# Nanobody mutants against a TonB family protein

The target is a TonB family protein from Morganellaceae.

Target sequence: MKAEEQESEKSRSSAAPTTSSAKANNVTARTAASYESNSDAIADAKAVWQAEVTGHLNRYKKYPDDAQRRKRTGRPMVKFTVNQLGAVLDSELTRRSGTNSLDREARMVLERSQPLPKPPDVILTHGRITVELPIDFYLSQ

Starting nanobody, numbered sequentially along the chain: DVQLQESGGGLVQAGGSLRLSCAASGSLSSAFVVGWWRQAPGKEREFVARILDDGITTLADSVKGRFTISIDSAENTLALQMNRLKPEDTAVYYCFAASDRRYWGQGTQVTVSS

Predicted starting complex, target first:
């Protein structure tokens, strides 16, 4: 009867088909409930859009040269607001990576990649949605 | 700290052209991104065009082939050449730069009459 059930509920894939790994949000805990209610269907639409955004950001993300040379990695978190057209209205860094250049890139990739994928209307509140996502910096090898 | 000031807006007939300029107090080539956004009455602010620090430009689909974005490093100005203007291009146009933070101009009105 132990926490094994919590781990076995990880029948999730928050990622859209992309070449980057994106598993920042704990979408798994919501997956089973999402198929049973209208609020869960909205949560599904949000998760699909967030995966699409994550893939989009990964295509524009640039590994800072100083961080790459020093083999710095990290997962800064950014919180940002998007309108129905995919415009980023504001953003903030909500978790530092421990490396300033990675943190700076996490904020700048949002500006570089605009417009973002348009959020579906069902997840908007007054034409806006605010989300918090990691920007992953990993090195192969 | 960067201050941005737009100029060149005005009234133009459909099919006409305007050139917007944005003068900056700091070097535009040192920003990660510079660009133009617009906001029509009753609508959300929308992306128009940007230039990244590696020189790559991007234009919104609605203005591709009609608008051109450029930087004049000697004058430290960002320009937006707008050709074949349509009434739907009517908006306040904002200059934008991002480096350590976002900087916005006060906007310049563009009105396209039919």
């Amino acid at each position: 009867m132990k926490a094994e059930e919590q781990e076995s509920e990880k029948s999730r894939s928050s990622a859209a088909p992309t070449t980057s790994s994106a598993k920042a949000n704990n979408v798994t805990a919501r997956t089973a409930a999402s198929y049973e209610s209208n609020s869960d269907a909205i949560a599904d639409a949000k998760a699909v859009w967030q995966a699409e955004v994550t893939g989009h950001l990964n295509r524009y993300k640039k590994y800072p040269d100083d961080a790459q040379r020093r083999k710095r990695t990290g997962r800064p978190m950014v919180k940002f607001t998007v309108n129905q057209l995919g415009a980023v209205l504001d953003s903030e860094l909500t978790r530092r990576s421990g490396t300033n250049s990675l943190d700076r890139e996490a904020r700048m990739v949002l500006e570089r990649s605009q417009p973002l994928p348009k959020p579906p209307d069902v997840i908007l509140t007054h034409g806006r949605i605010t989300v918090e996502l990691p920007i992953d910096f990993y090195l192969s090898q | 700290d960067v201050q941005l000031q737009e100029s060149g807006g005005g009234l133009v007939q459909a099919g006409g052209s305007l050139r917007l300029s944005c003068a900056a107090s700091g070097s535009l080539s040192s920003a990660f991104v510079v660009g133009w956004w617009r906001q029509a009455p009753g609508k959300e602010r929308e992306f128009v065009a940007r230039i990244l620090d590696d020189g790559i430009t991007t234009l919104a689909d609605s203005v591709k082939g009609r608008f051109t974005i450029s930087i004049d490093s000697a004058e430290n100005t960002l320009a937006l050449q707008m050709n074949r203007l349509k009434p739907e291009d009517t908006a306040v146009y904002y200059c934008f730069a991002a480096s350590d933070r976002r900087y916005w101009g006060q906007g310049t009105q563009v009105t396209v009459s039919s």

Every structure and binding outcome here is a computed prediction, with no laboratory measurement behind it.

## Positions 102 and 52 in CDR3 and CDR2

Q: What does Arg102Glu do in the nanobody's CDR3?

A: Predicted binding is weaker. The arginine lies against target Glu111, forms a salt bridge with it, and hydrogen-bonds to the backbone of target Val88 and Leu89. Glutamate cannot donate those bonds and probably repels Glu111. The model finds no reliable placement for this mutant.

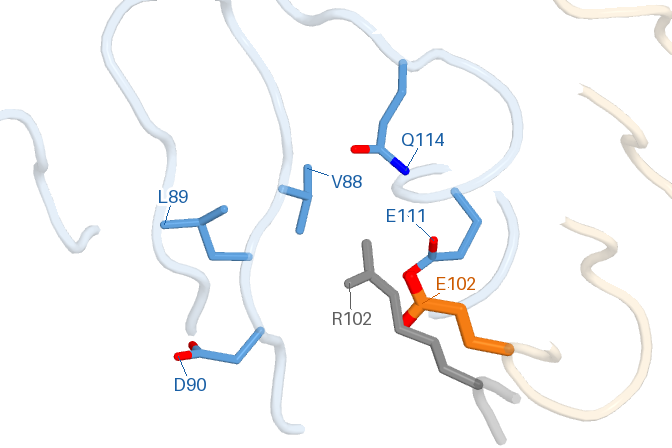
Arg102Glu near target Val88, Leu89 and Glu111, with the old side chain gray, the new one orange and target residues blue. Dashes in these pictures mark polar contacts in a single prediction; a bond that most other predictions lack is treated as absent in the text.

Q: How does Leu52Gly, in CDR2, fare?

A: This mutant is less likely to bind, by the model. Leucine rests against Arg112 on the target's helix. Glycine has no side chain to offer and may loosen the loop, which could explain why the docking becomes uncertain.

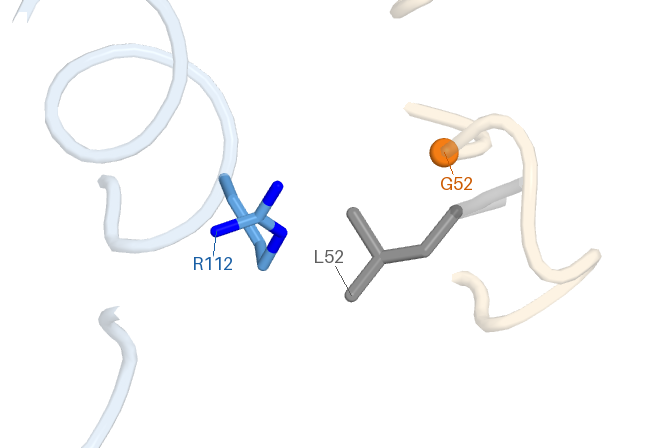
Leu52Gly beside target Arg112.

Q: What about Leu52Asp?

A: Predicted binding is much stronger, and this becomes the working design. Aspartate keeps the contact with target Arg112 and adds a salt bridge to Lys62 in a target loop, while the binder's Arg50 now also leans on Arg112. A polar side chain probably suits this charged patch better than leucine does.

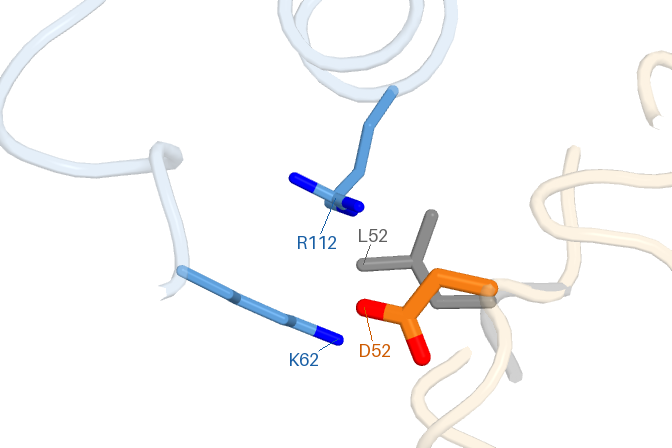
Leu52Asp with target Lys62 and Arg112, the old binder laid onto the new pose.

## CDR1 and CDR3 along the target helix

Q: What comes of Ala31Phe + Ala98Tyr?

A: The pair is predicted to boost binding, and both changes enter the working design. In CDR3, Ala98 touches only target Glu111, whereas tyrosine also reaches Met108, a good partner for an aromatic ring. Position 31 in CDR1 makes no lasting target contact before or after. The binder's Phe32 loses touch with target Arg104, and Asp52 with Arg112. Tyrosine looks the likelier contributor, but this mutant cannot separate the changes.

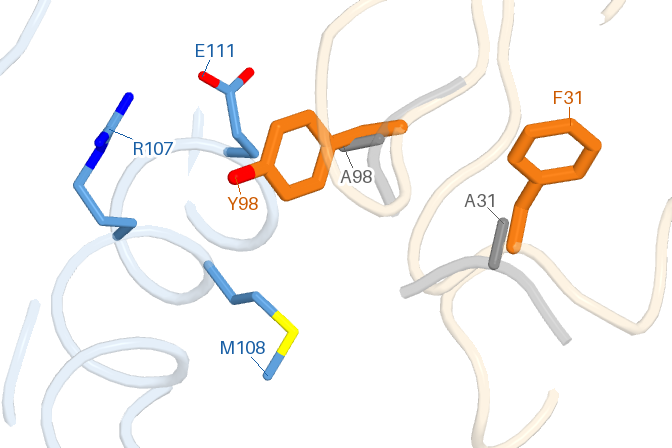
Ala31Phe + Ala98Tyr, with target Arg107, Met108 and Glu111.

Q: How does the model judge Tyr98Trp + Arg102Lys?

A: This mutant is far less likely to bind, and its position on the target is unresolved. Tryptophan may be too bulky for the tyrosine's place against target Met108 and Glu111. Lysine keeps the charge but may not reach target Glu111 and the Val88 backbone together, as arginine does. Either change could be responsible.

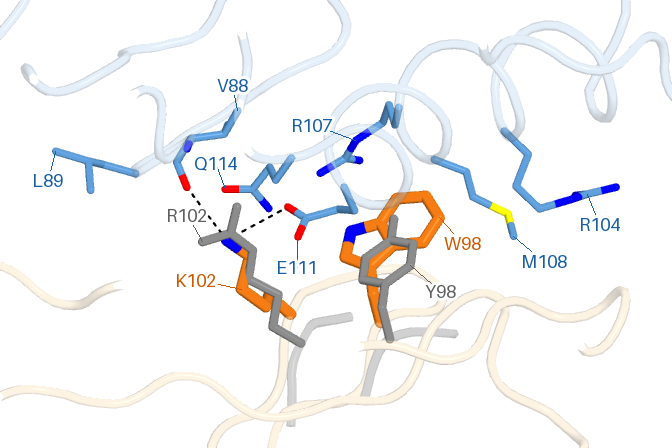
Tyr98Trp + Arg102Lys near target Val88, Met108 and Glu111.

Q: What is the effect of Val33Ser in CDR1?

A: It is predicted to diminish binding sharply. Valine nestles against target Glu111 and Arg112, whose charged tips sit on nonpolar stalks. Serine is smaller and polar, so it probably covers those stalks poorly, and no dependable complex emerges.

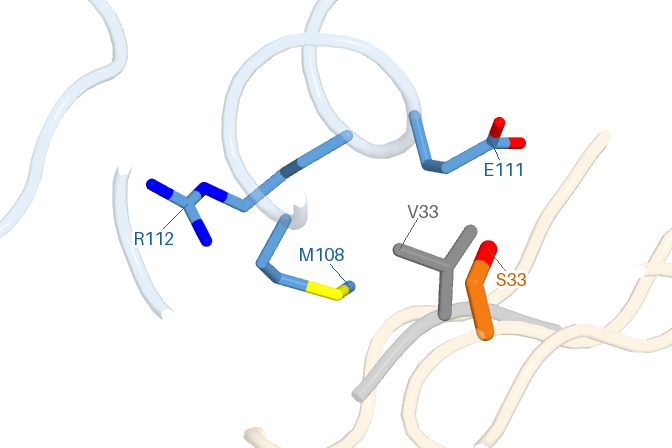
Val33Ser beside target Met108, Glu111 and Arg112.

Q: What happens with Tyr98Lys?

A: Predicted binding is much weaker, and the model cannot place the nanobody with confidence. Lysine could in principle pair with target Glu111, but a thin, flexible chain seems a poor substitute for a ring spanning Met108 and Glu111.

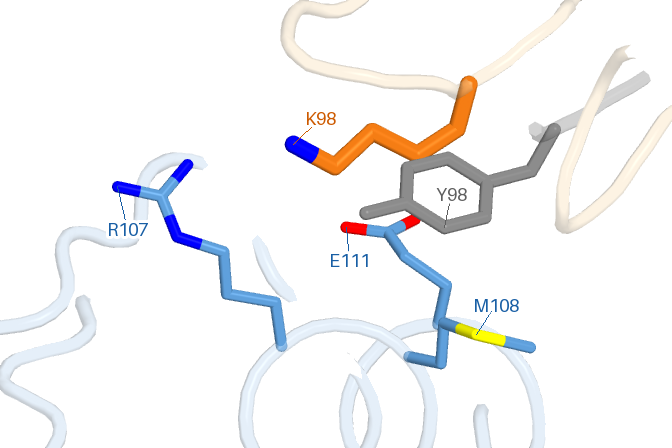
Tyr98Lys beside target Arg107, Met108 and Glu111.

Q: Where does Phe32Tyr + Arg102Ser lead?

A: The result is far less likely to bind, by the model, and has no trustworthy pose. Tyrosine adds a hydroxyl where Phe32 meets the hydrophobic target Met108. Serine is too short to replace the arginine's links to target Glu111 and Val88. Losing those is a plausible cause, though the changes are not tested separately.

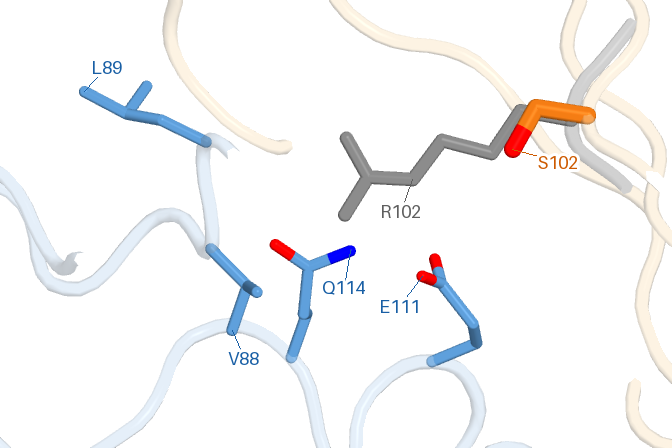
Arg102Ser near target Val88 and Glu111, the mutant laid onto the earlier design's pose.

Q: And Val33Ile?

A: Predicted binding is stronger, so Ile33 joins the working design. It touches target Glu111 and Arg112 as valine does, and its extra carbon probably fills the space better. In CDR2, Asp52 regains contact with target Arg112, Asp53 forms a salt bridge to it, and Asp54 settles against target Lys62. The binder's Arg50 gives up a hydrogen bond to target Tyr60.

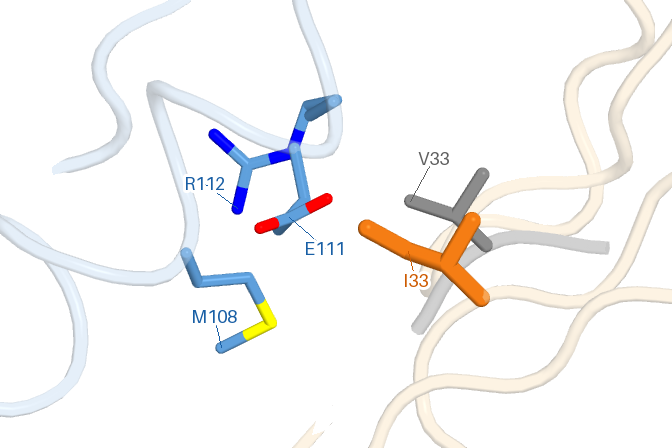
Val33Ile beside target Met108, Glu111 and Arg112.

Q: What does Tyr98Ala, restoring the starting residue, do?

A: It is predicted to diminish binding greatly. Alanine touches target Met108 but not Glu111. CDR2 shifts too: Asp52 bridges to target Lys62, but Asp52 and Asp53 lose Arg112, and Asp54 no longer rests against Lys62. Since Phe31 stays in place, this mutant shows that Tyr98 matters in its own right.

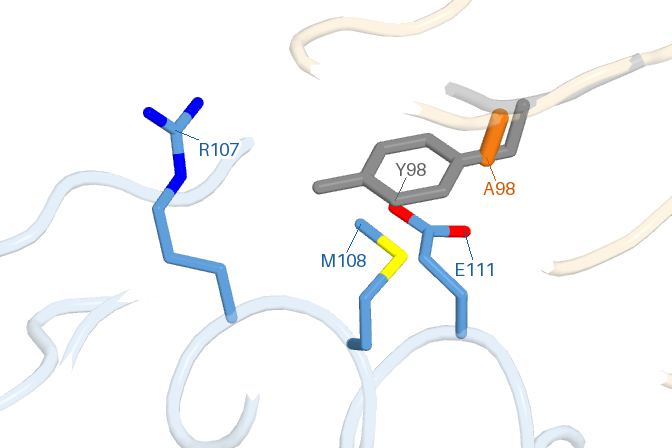
Tyr98Ala beside target Arg107, Met108 and Glu111.

## CDR2 and CDR3 around target Met108 to Gln114

Q: How does Arg50Ala + Asp52Gln turn out?

A: Predicted binding is much weaker, with no convincing docked arrangement. In CDR2, Arg50 lies along target Arg112 and hydrogen-bonds to the backbone of Arg112 and Gln114, where the helix ends. Alanine cannot make those bonds. Glutamine removes a negative charge beside target Arg112, so this mutant alone cannot assign the loss.

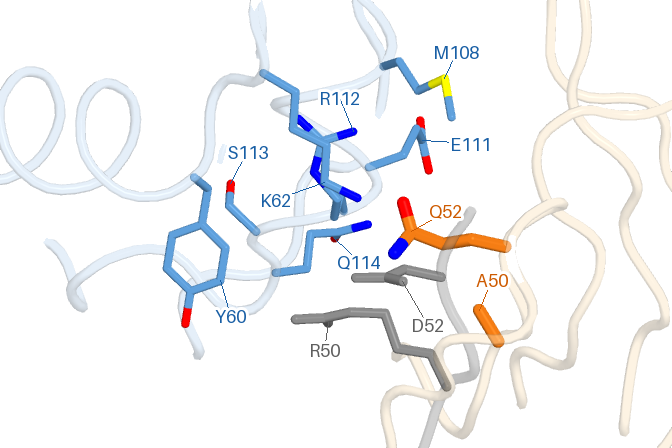
Arg50Ala + Asp52Gln near target Lys62, Arg112 and Gln114.

Q: What does the model make of Tyr98Gln?

A: The mutant is far less likely to bind, and its placement is uncertain. Glutamine can form hydrogen bonds, but it lacks the broad face that tyrosine presents to target Met108 and Glu111. Polarity alone appears insufficient here.

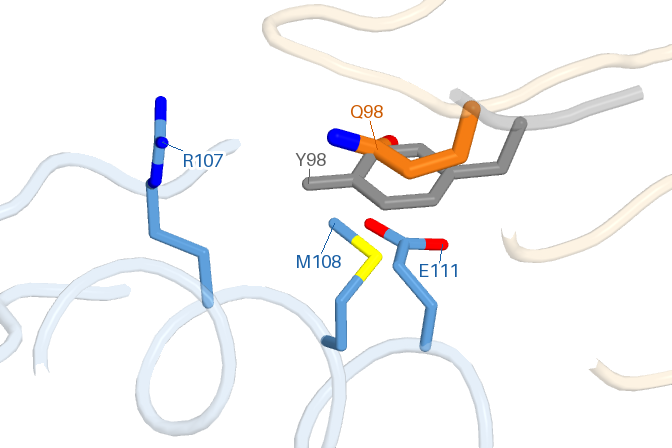
Tyr98Gln beside target Arg107, Met108 and Glu111.

Q: What follows from Arg50His + Asp53Trp?

A: Together they are predicted to diminish binding steeply. Histidine still touches target Arg112 and bonds to its backbone, but misses Gln114. Tryptophan forfeits the aspartate's salt bridges to target Lys62 and Arg112 and finds no steady partner. The binder's Asp52 picks up a bridge to Lys62, while Asp54 stops resting against it. Both changes remove polar links, so both may contribute.

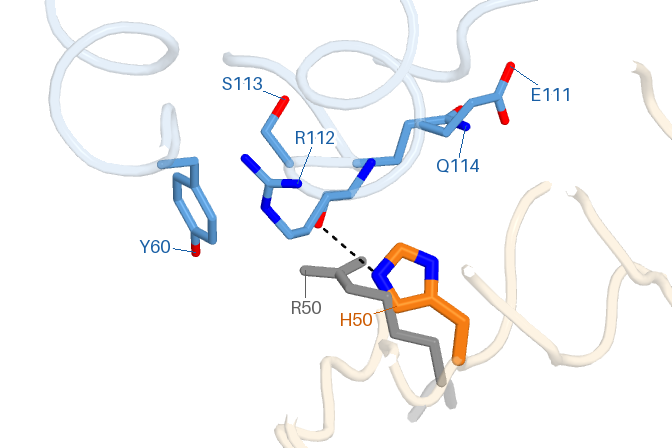
Arg50His near target Tyr60, Arg112 and Gln114.

Q: What does Asp52Gln do alone?

A: Predicted binding is essentially unchanged, and the working design keeps Asp52. Glutamine touches target Arg112 as aspartate does, so a negative charge seems dispensable here. The binder's Asp53 loses its salt bridges and Asp54 its close fit against target Lys62, at no evident cost. This points to Arg50Ala as the main problem in the earlier pairing.

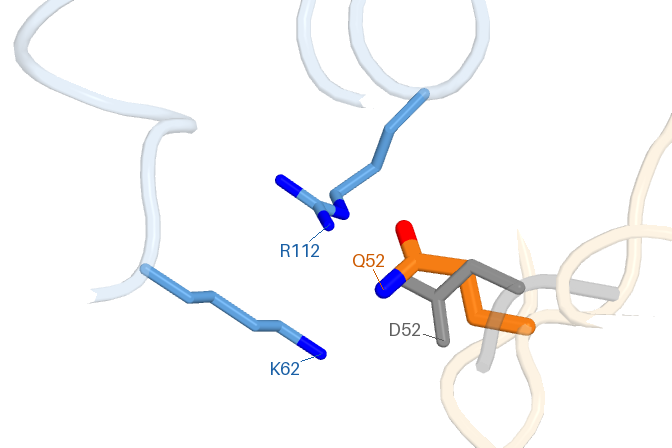
Asp52Gln beside target Lys62 and Arg112.

Q: How does Arg50Phe compare?

A: It is much less likely to bind, by the model. The ring still lies against target Arg112 but cannot hydrogen-bond to the backbone there or at Gln114. The binder's Asp52 and Asp53 also lose Arg112, and Asp54 its close fit against target Lys62. Surface contact apparently cannot replace the arginine's bonds.

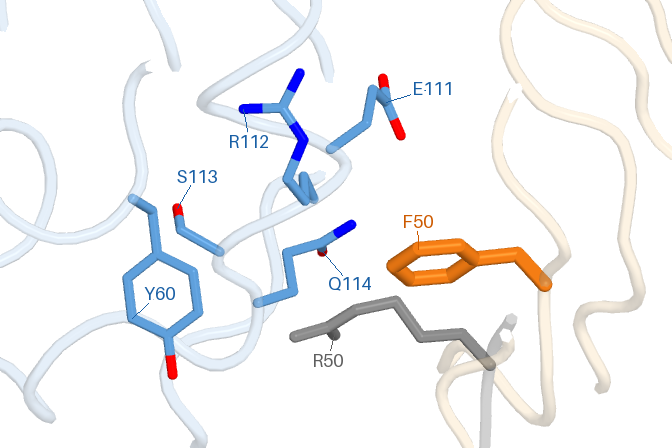
Arg50Phe near target Tyr60, Arg112 and Gln114.

Q: What is the outcome of Tyr98Phe?

A: Predicted binding is weaker, though the drop is smaller than with alanine, lysine or glutamine. Phenylalanine keeps target Met108 and Glu111 and adds Arg107. The binder's Asp53 gains contact with target Met108, and Arg102 touches Val88 and bonds to the Leu89 backbone. These contacts do not explain the decline; the tyrosine's hydroxyl may simply suit the charged surroundings.

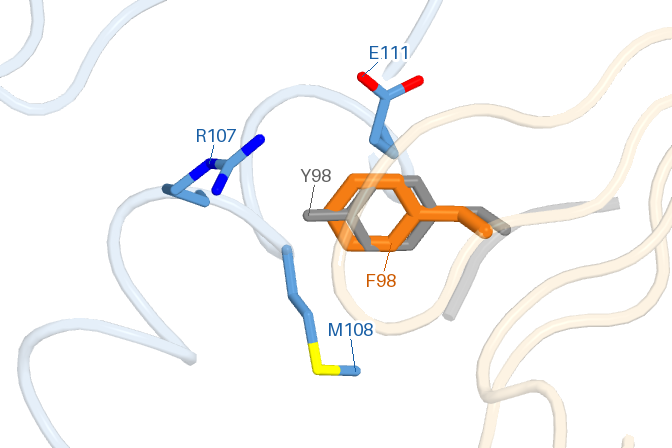
Tyr98Phe beside target Arg107, Met108 and Glu111.

Q: What about Arg50Tyr?

A: This change is predicted to diminish binding heavily, and the model settles on no credible pose. Tyrosine can donate a hydrogen bond, but its rigid ring probably cannot follow the arginine's path to the backbone of target Arg112 and Gln114.

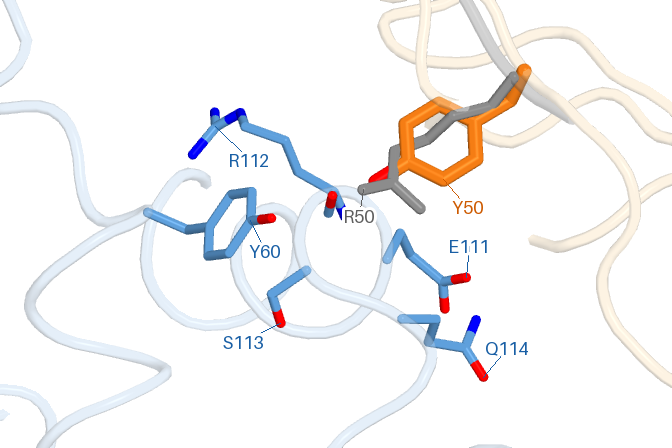
Arg50Tyr near target Arg112 and Gln114, the mutant laid onto the earlier design's pose.

Q: How does Arg50Lys fare?

A: It is less likely to bind, by the model, though it suffers less than the aromatic replacements. Lysine preserves the contact with target Arg112 and the backbone bonds to Arg112 and Gln114. The binder's Asp53 gains target Met108, while Asp54 stops resting against Lys62. The contacts barely account for the difference, but arginine's flat, branched tip may give better bonding geometry.

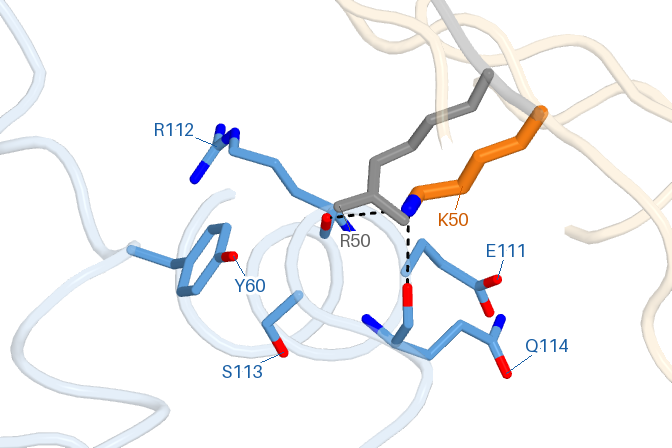
Arg50Lys near target Tyr60, Arg112 and Gln114.

## The whole interface

The best design overall carries Ala31Phe + Val33Ile + Leu52Asp + Ala98Tyr. Its predicted binding is much stronger than the starting nanobody's, and its interface is modelled with confidence.

Final sequence: DVQLQESGGGLVQAGGSLRLSCAASGSLSSFFIVGWWRQAPGKEREFVARIDDDGITTLADSVKGRFTISIDSAENTLALQMNRLKPEDTAVYYCFAYSDRRYWGQGTQVTVSS

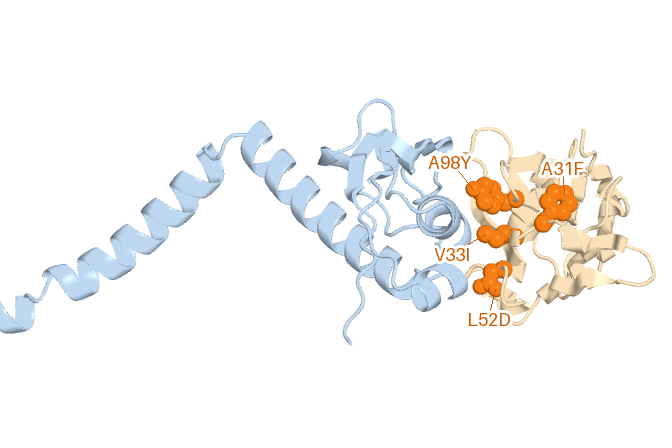
The final complex, with the target pale blue, the binder pale orange and side chains that differ from the start as orange spheres.

The predictions favor a binder that covers the target helix around Met108, Glu111 and Arg112 and hydrogen-bonds to nearby backbone. Tyrosine at binder position 98 and isoleucine at 33 provide the cover, alongside Phe32. Arginine is preferred at 50, for the backbone of target Arg112 and Gln114, and at 102, for target Glu111 and the Val88 backbone.

Position 52 does best with a polar side chain, aspartate or glutamine, against target Arg112. The binder's Asp53 and Asp54 complement target Lys62, although the Asp53 salt bridges can lapse without a predicted penalty. Framework Trp37 and Phe47, never varied, meet target Ala87, Gln114 and Pro115. Phe31 has no demonstrated role.

The predictions argue against serine at binder position 33, glycine at 52, a non-aromatic residue at 98, an aromatic ring at 50 and a negative charge at 102. Even Arg50Lys and Tyr98Phe, which keep the original contacts, weaken predicted binding.